Q: The target is nitrogen regulatory protein P-II from Pentapetalae: MTDYIPDSKFYKVEAIVRPWRIQHVSSALLKIGIRGVTVSDVRGFGAQGGSKERHGGSEFSEDKFVAKVKMEIVVKKEQVESVINTIIDGARTGEIGDGKIFVLPVSDVIRVRTGERGEQAEKMTGDMLSSS

The starting minibinder is: GRIEIYYPLEEVSEDTFIEILNYLLSLGDLIITWEGEDYPDAIIYRVTMLKDGITYYFTYRVPR

A: All structures and binding outcomes here are computed predictions, with no experiment behind them.

Q: The binder's Glu37 forms a salt bridge with target Arg113 and touches Met124, while its Ile43 rests against target Arg35. Does E37G with I43V strengthen binding?

A: No, predicted binding gets much weaker, and no reliable bound arrangement emerges. Losing the charge pair and shortening a hydrophobic side chain could both contribute.

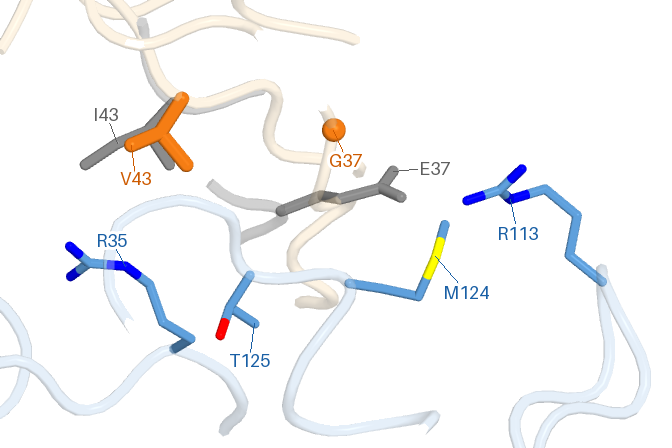
E37G and I43V are overlaid on the earlier pose, with old side chains gray, new ones orange, and target Arg35, Arg113 and Met124 blue. Only one of the repeated predictions is pictured each time, with dashes for its possible hydrogen bonds; a bond that most other predictions lack is treated as absent in the text.

Q: The binder's strand residue Ile32 touches target Val39 and shares a backbone hydrogen bond with it. How does I32V alter the interaction?

A: It leaves the predicted interaction about the same. Valine keeps the backbone bond but loses the side-chain contact, suggesting that contact matters little. Ile32 stays.

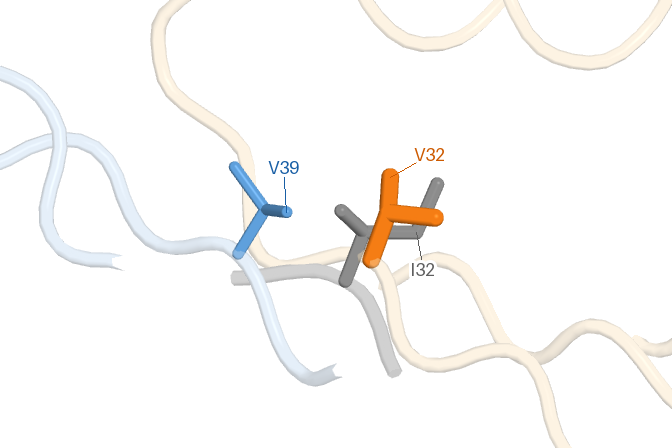
I32V is shown beside target Val39.

Q: The binder's loop residue Arg64 sits near the like-charged target Arg35. If R64Y were made along with I32K, opposite target Val39, would binding suffer?

A: Yes, predicted binding would suffer badly, with no dependable pose. Lysine may be a poor neighbor for the hydrophobic valine, though either swap could be responsible.

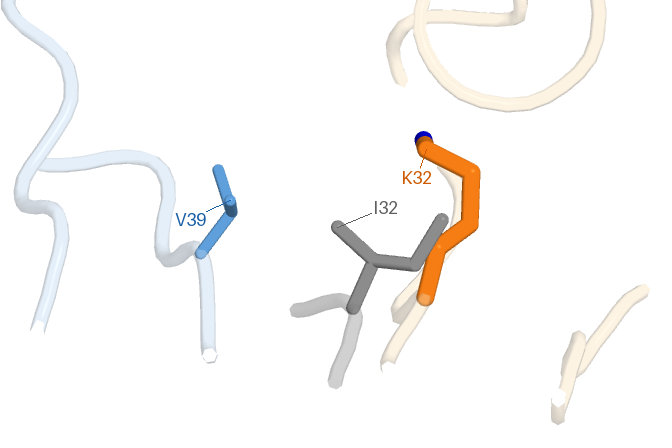
I32K is shown beside target Val39.

Q: The binder's Asp29, in a loop, and Leu30, starting a strand, both hydrogen-bond through the backbone to target Asp41, whose charge Asp29 shares. Does D29P with L30K strengthen binding?

A: Yes, it strengthens predicted binding, and this becomes the working design. Lys30 keeps the backbone bonds and adds a salt bridge to Asp41, which Pro29 only grazes. Elsewhere, binder Trp34 gains a hydrogen bond to target Ser26. Trading repulsion for attraction probably helps, but the credit belongs to the pair.

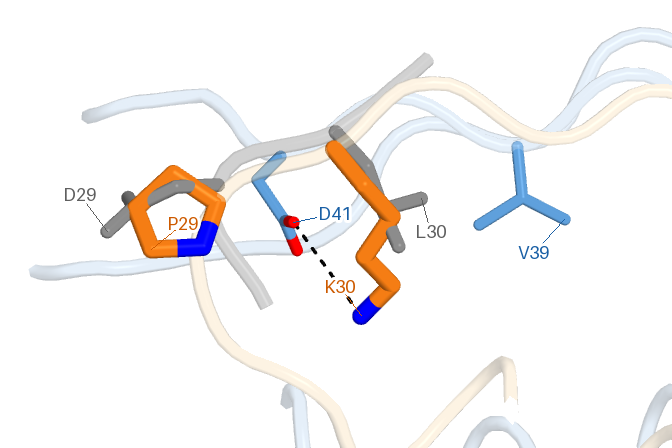
D29P and L30K are shown with target Val39 and Asp41.

Q: Along that strand, binder Thr33 hydrogen-bonds to target Thr38. Binder Asp38 forms a salt bridge with target Arg35 and backbone bonds with Met124 and Gly126. How do T33D and D38E alter the interaction?

A: The modelled interaction is greatly diminished, and the binder cannot be placed with confidence. A new charge and a longer acid may disturb the strand's fit, but their effects cannot be separated.

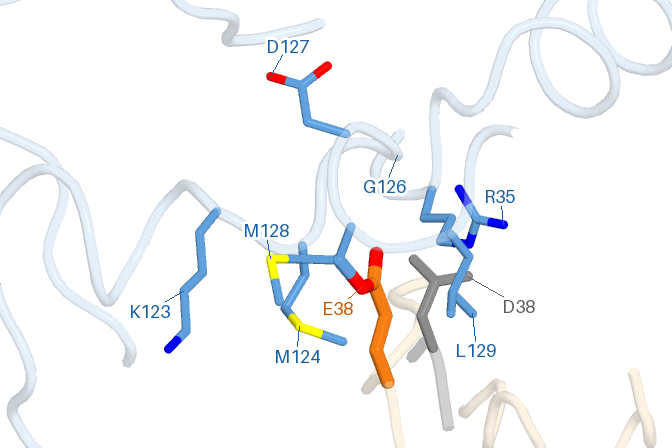
D38E is shown with target residues including Arg35, Met124 and Gly126.

Q: Binder Gly36 shares a backbone hydrogen bond with target Arg35. If G36W were made, would binding suffer?

A: Yes, it is predicted to suffer severely, leaving no trustworthy pose. This spot may need glycine's small size or its backbone freedom, and tryptophan offers neither.

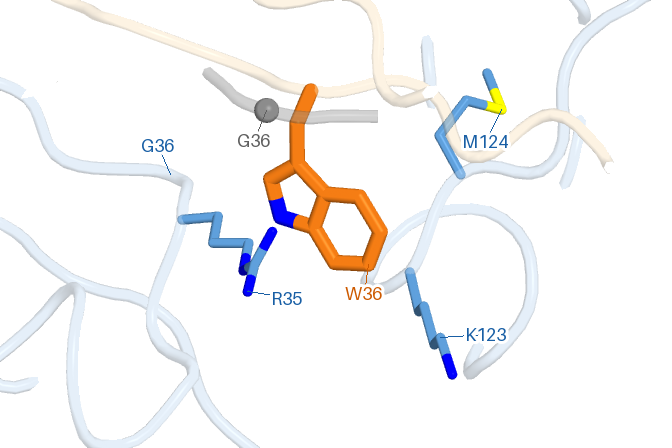
G36W is shown with target Arg35, Gly36, Lys123 and Met124.

Q: In the working design, Ile32 holds target Val39 through the backbone alone. Does I32W strengthen binding?

A: No, computed binding gets far weaker, and no convincing complex forms. The large ring probably crowds the place where the binder and target strands pair.

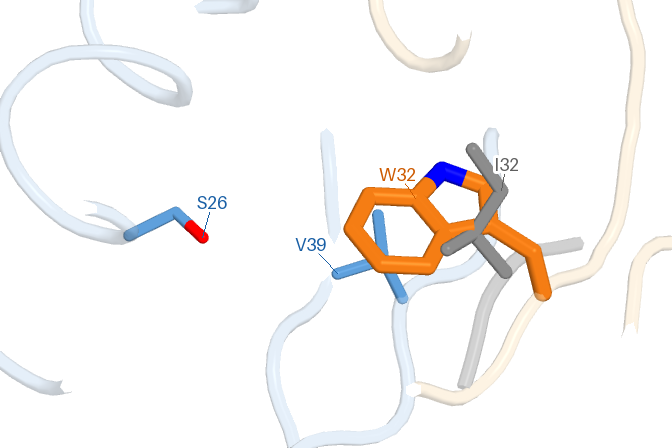
I32W is shown with target Ser26 and Val39.

Q: Binder Gly36 bonds to the backbone of target Arg35, and binder Glu37 now lies against target Gly126. What do G36P and E37D do to the interaction?

A: The predicted interaction is sharply diminished, with no settled pose. Proline is the likelier cause, since it restricts the backbone and lacks an amide hydrogen to donate, but this design does not isolate it.

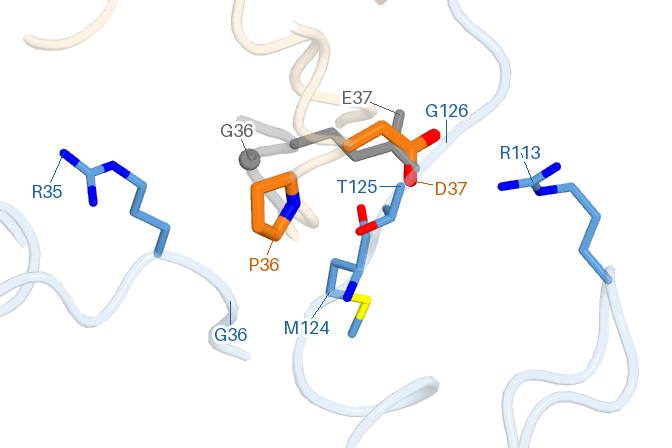
G36P and E37D are shown with target residues including Arg35, Arg113 and Gly126.

Q: If G36F were made at that same glycine facing target Arg35, would binding suffer?

A: Yes, modelled binding would suffer heavily, and the binder's placement is again uncertain. Together with the tryptophan and proline designs, this suggests little tolerance for bulk or backbone restriction here.

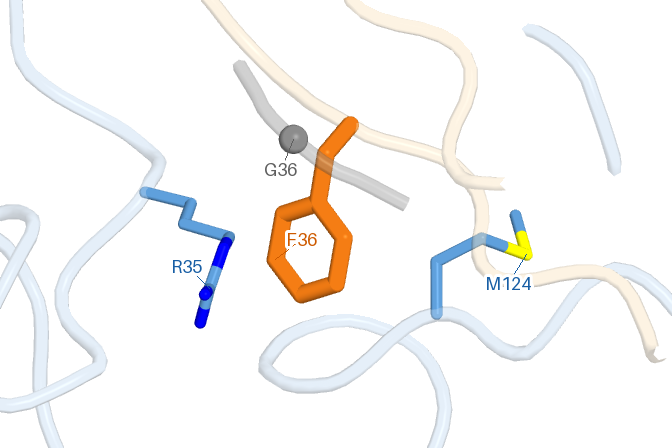
G36F is shown with target Arg35 and Met124.

Q: Binder Asp38 leans on target Arg35 and pairs with its charge. Does D38Q strengthen binding?

A: No, predicted binding gets weaker. Glutamine keeps the backbone bonds to target Met124 and Gly126 but loses Arg35, and the binder's helix loses some contact with target Ser27 and Leu30. A short acid seems to suit the arginine better than a longer, neutral amide.

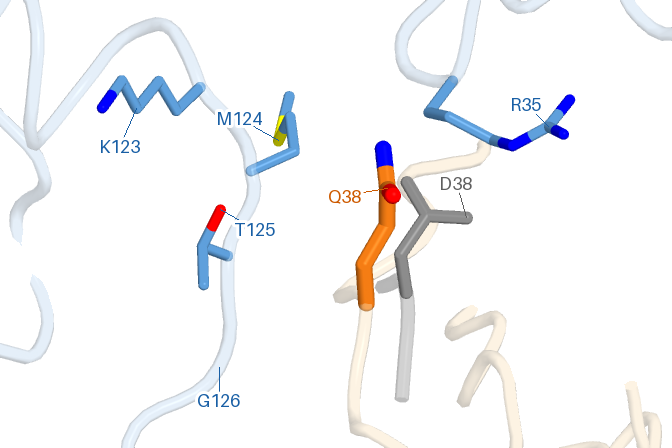
D38Q is shown with target residues including Arg35, Met124 and Gly126.

Q: How does E37D alone, shortening the binder residue that touches target Gly126, alter the interaction?

A: The computed interaction is essentially unaltered, so Glu37 stays. Asp37 only brushes target Met124, but it keeps the negative charge, which may be enough. This also points to proline as the problem in the G36P and E37D pair.

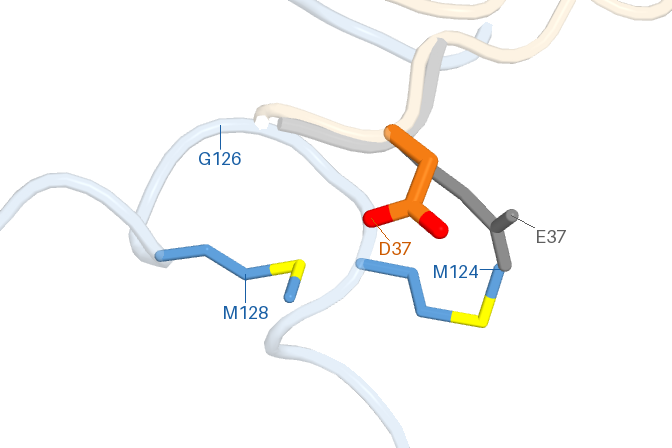
E37D is shown with target Met124, Gly126 and Met128.

Q: Binder Thr33 hydrogen-bonds to target Thr38, and binder Tyr39 rests on target Gly126. If T33D and Y39E were made, would binding suffer?

A: Yes, binding is expected to suffer. Asp33 keeps the hydrogen bond, but Glu39 makes no lasting contact, and binder Asp38 no longer nestles against target Arg35. The cost could come from the lost aromatic ring or from the added charges.

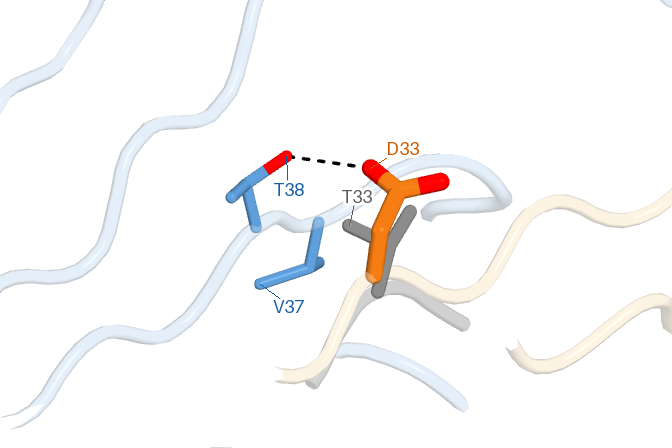
T33D is shown with target Val37 and Thr38.

Q: The binder's Pro29 hardly reaches target Asp41. Does P29E strengthen binding?

A: No, modelled binding gets weaker, even though Glu29 gains a backbone hydrogen bond to Asp41. Returning an acid near that aspartate may be unfavorable, or proline may hold the loop in a useful shape.

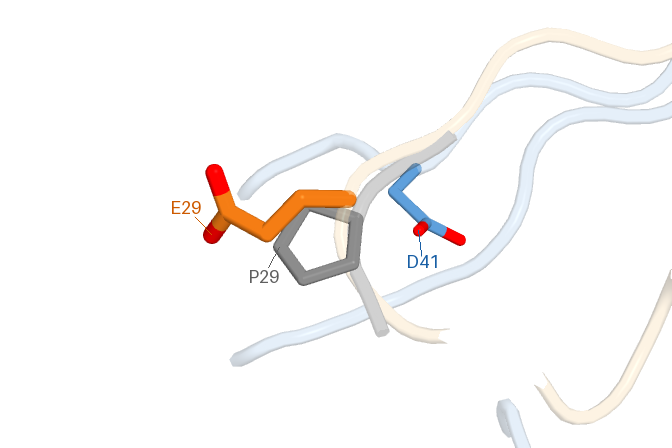
P29E is shown beside target Asp41.

Q: On the binder's helix, Ile18 contacts target Ser27 and Leu30, while Leu25 contacts target Ile22, Gln23 and Val39. How do I18T and L25I alter the interaction?

A: The predicted interaction is diminished. Thr18 only skims its former partners, and Ile25 no longer reaches Val39. Both swaps appear to thin the hydrophobic contact, so neither takes the blame alone.

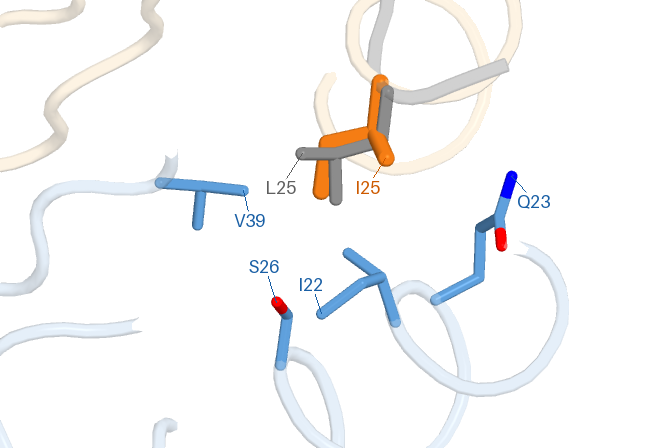
L25I is shown with target Ile22, Gln23, Ser26 and Val39.

Q: Tyr45, on the binder's next strand, sits against target Leu30. If Y45W were made, would binding suffer?

A: No, predicted binding would actually improve greatly, and this becomes the working design. Trp45 keeps that contact and also reaches target Arg35. Binder Ile31, Ile32 and Trp34 gain contact with target Thr38, Val39 and Ser26 respectively, though binder Lys30 loosens its hold on target Asp41. The larger ring probably spans the leucine and the arginine's carbon chain, seating the neighboring strand more snugly.

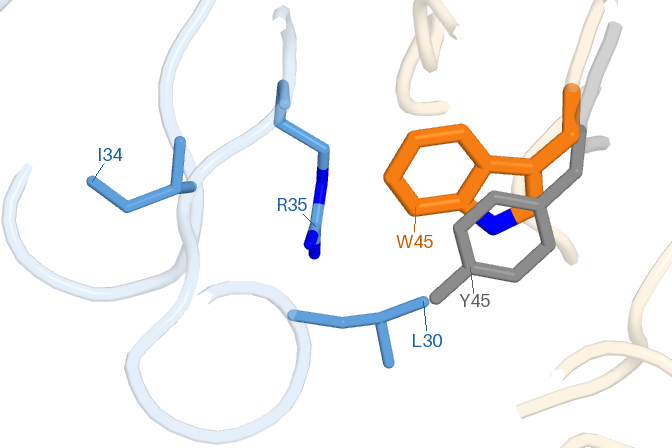
Y45W is shown with target Leu30, Ile34 and Arg35.

Q: Binder Asp38 now has just its salt bridge to target Arg35, and binder Ile44 has no stable target contact. Does D38E with I44T strengthen binding?

A: No, computed binding gets weaker. Glu38 keeps the bridge and adds contacts with target Met124, Thr125 and Gly126, while Thr44 stays off the interface. The contacts do not explain the decline.

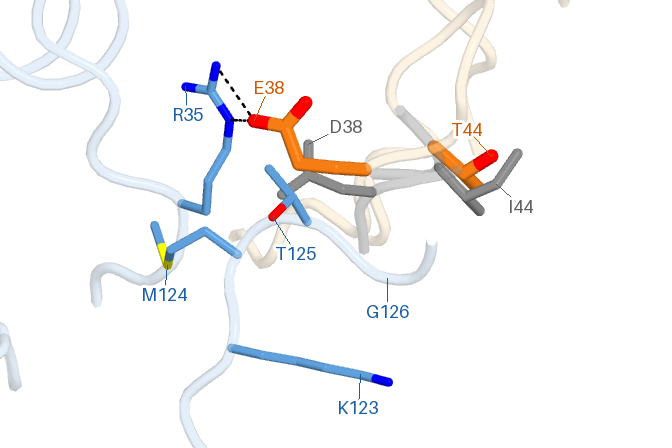
D38E and I44T are shown with target residues including Arg35, Met124 and Thr125.

Q: The binder's strand residue Glu35 lightly brushes target Arg35 and Gly36. How does E35V alter the interaction?

A: It leaves the predicted interaction roughly unchanged. Val35 settles against target Met124, while binder Glu37 loses its salt bridge to target Arg113. The gain and loss may cancel, and Glu35 stays.

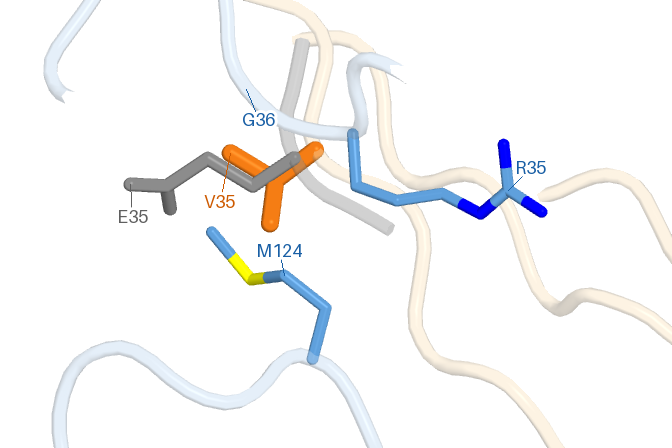
E35V is shown with target Arg35, Gly36 and Met124.

Q: Which design is best overall?

A: The one carrying D29P, L30K and Y45W, which has a confidently modelled interface and is predicted to bind far better than the start: GRIEIYYPLEEVSEDTFIEILNYLLSLGPKIITWEGEDYPDAIIWRVTMLKDGITYYFTYRVPR

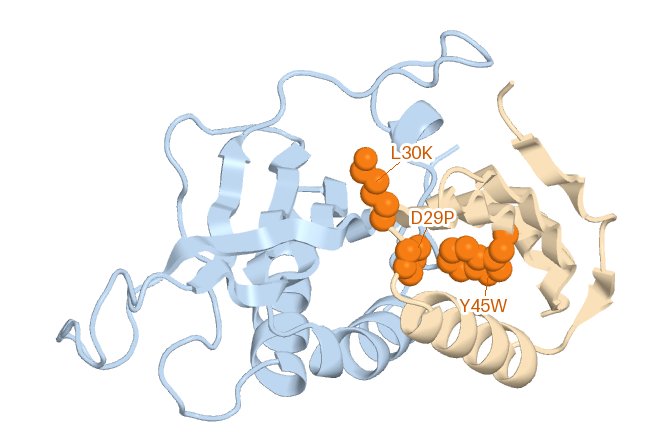
The final complex shows the target in pale blue and the binder in pale orange, with binder Pro29, Lys30 and Trp45 as orange spheres.

Q: What does this target want from a binder?

A: The predictions favor a strand whose backbone, at binder positions 30, 32, 34 and 36, pairs with target Asp41, Val39, Val37 and Arg35. Along it, they favor isoleucine or valine at 32 and glycine at 36. Binder Trp34 also makes broad contact, though no swap tests it.

Beside that strand, they favor hydrophobic cover, above all tryptophan at binder position 45, across target Leu30 and Arg35. The binder's Ile18 and Leu25 extend that cover along the target's helix. Around the edges, they favor matching charges: binder Pro29 with Lys30 near target Asp41, aspartate at 38 for target Arg35, and either acid at 37.

They argue against large rings at binder positions 32 and 36, an acid at 29, and glutamine at 38. Lysine at 32, aspartate at 33, proline at 36, glycine at 37 and glutamate at 38 also look risky, though each appears only alongside another swap.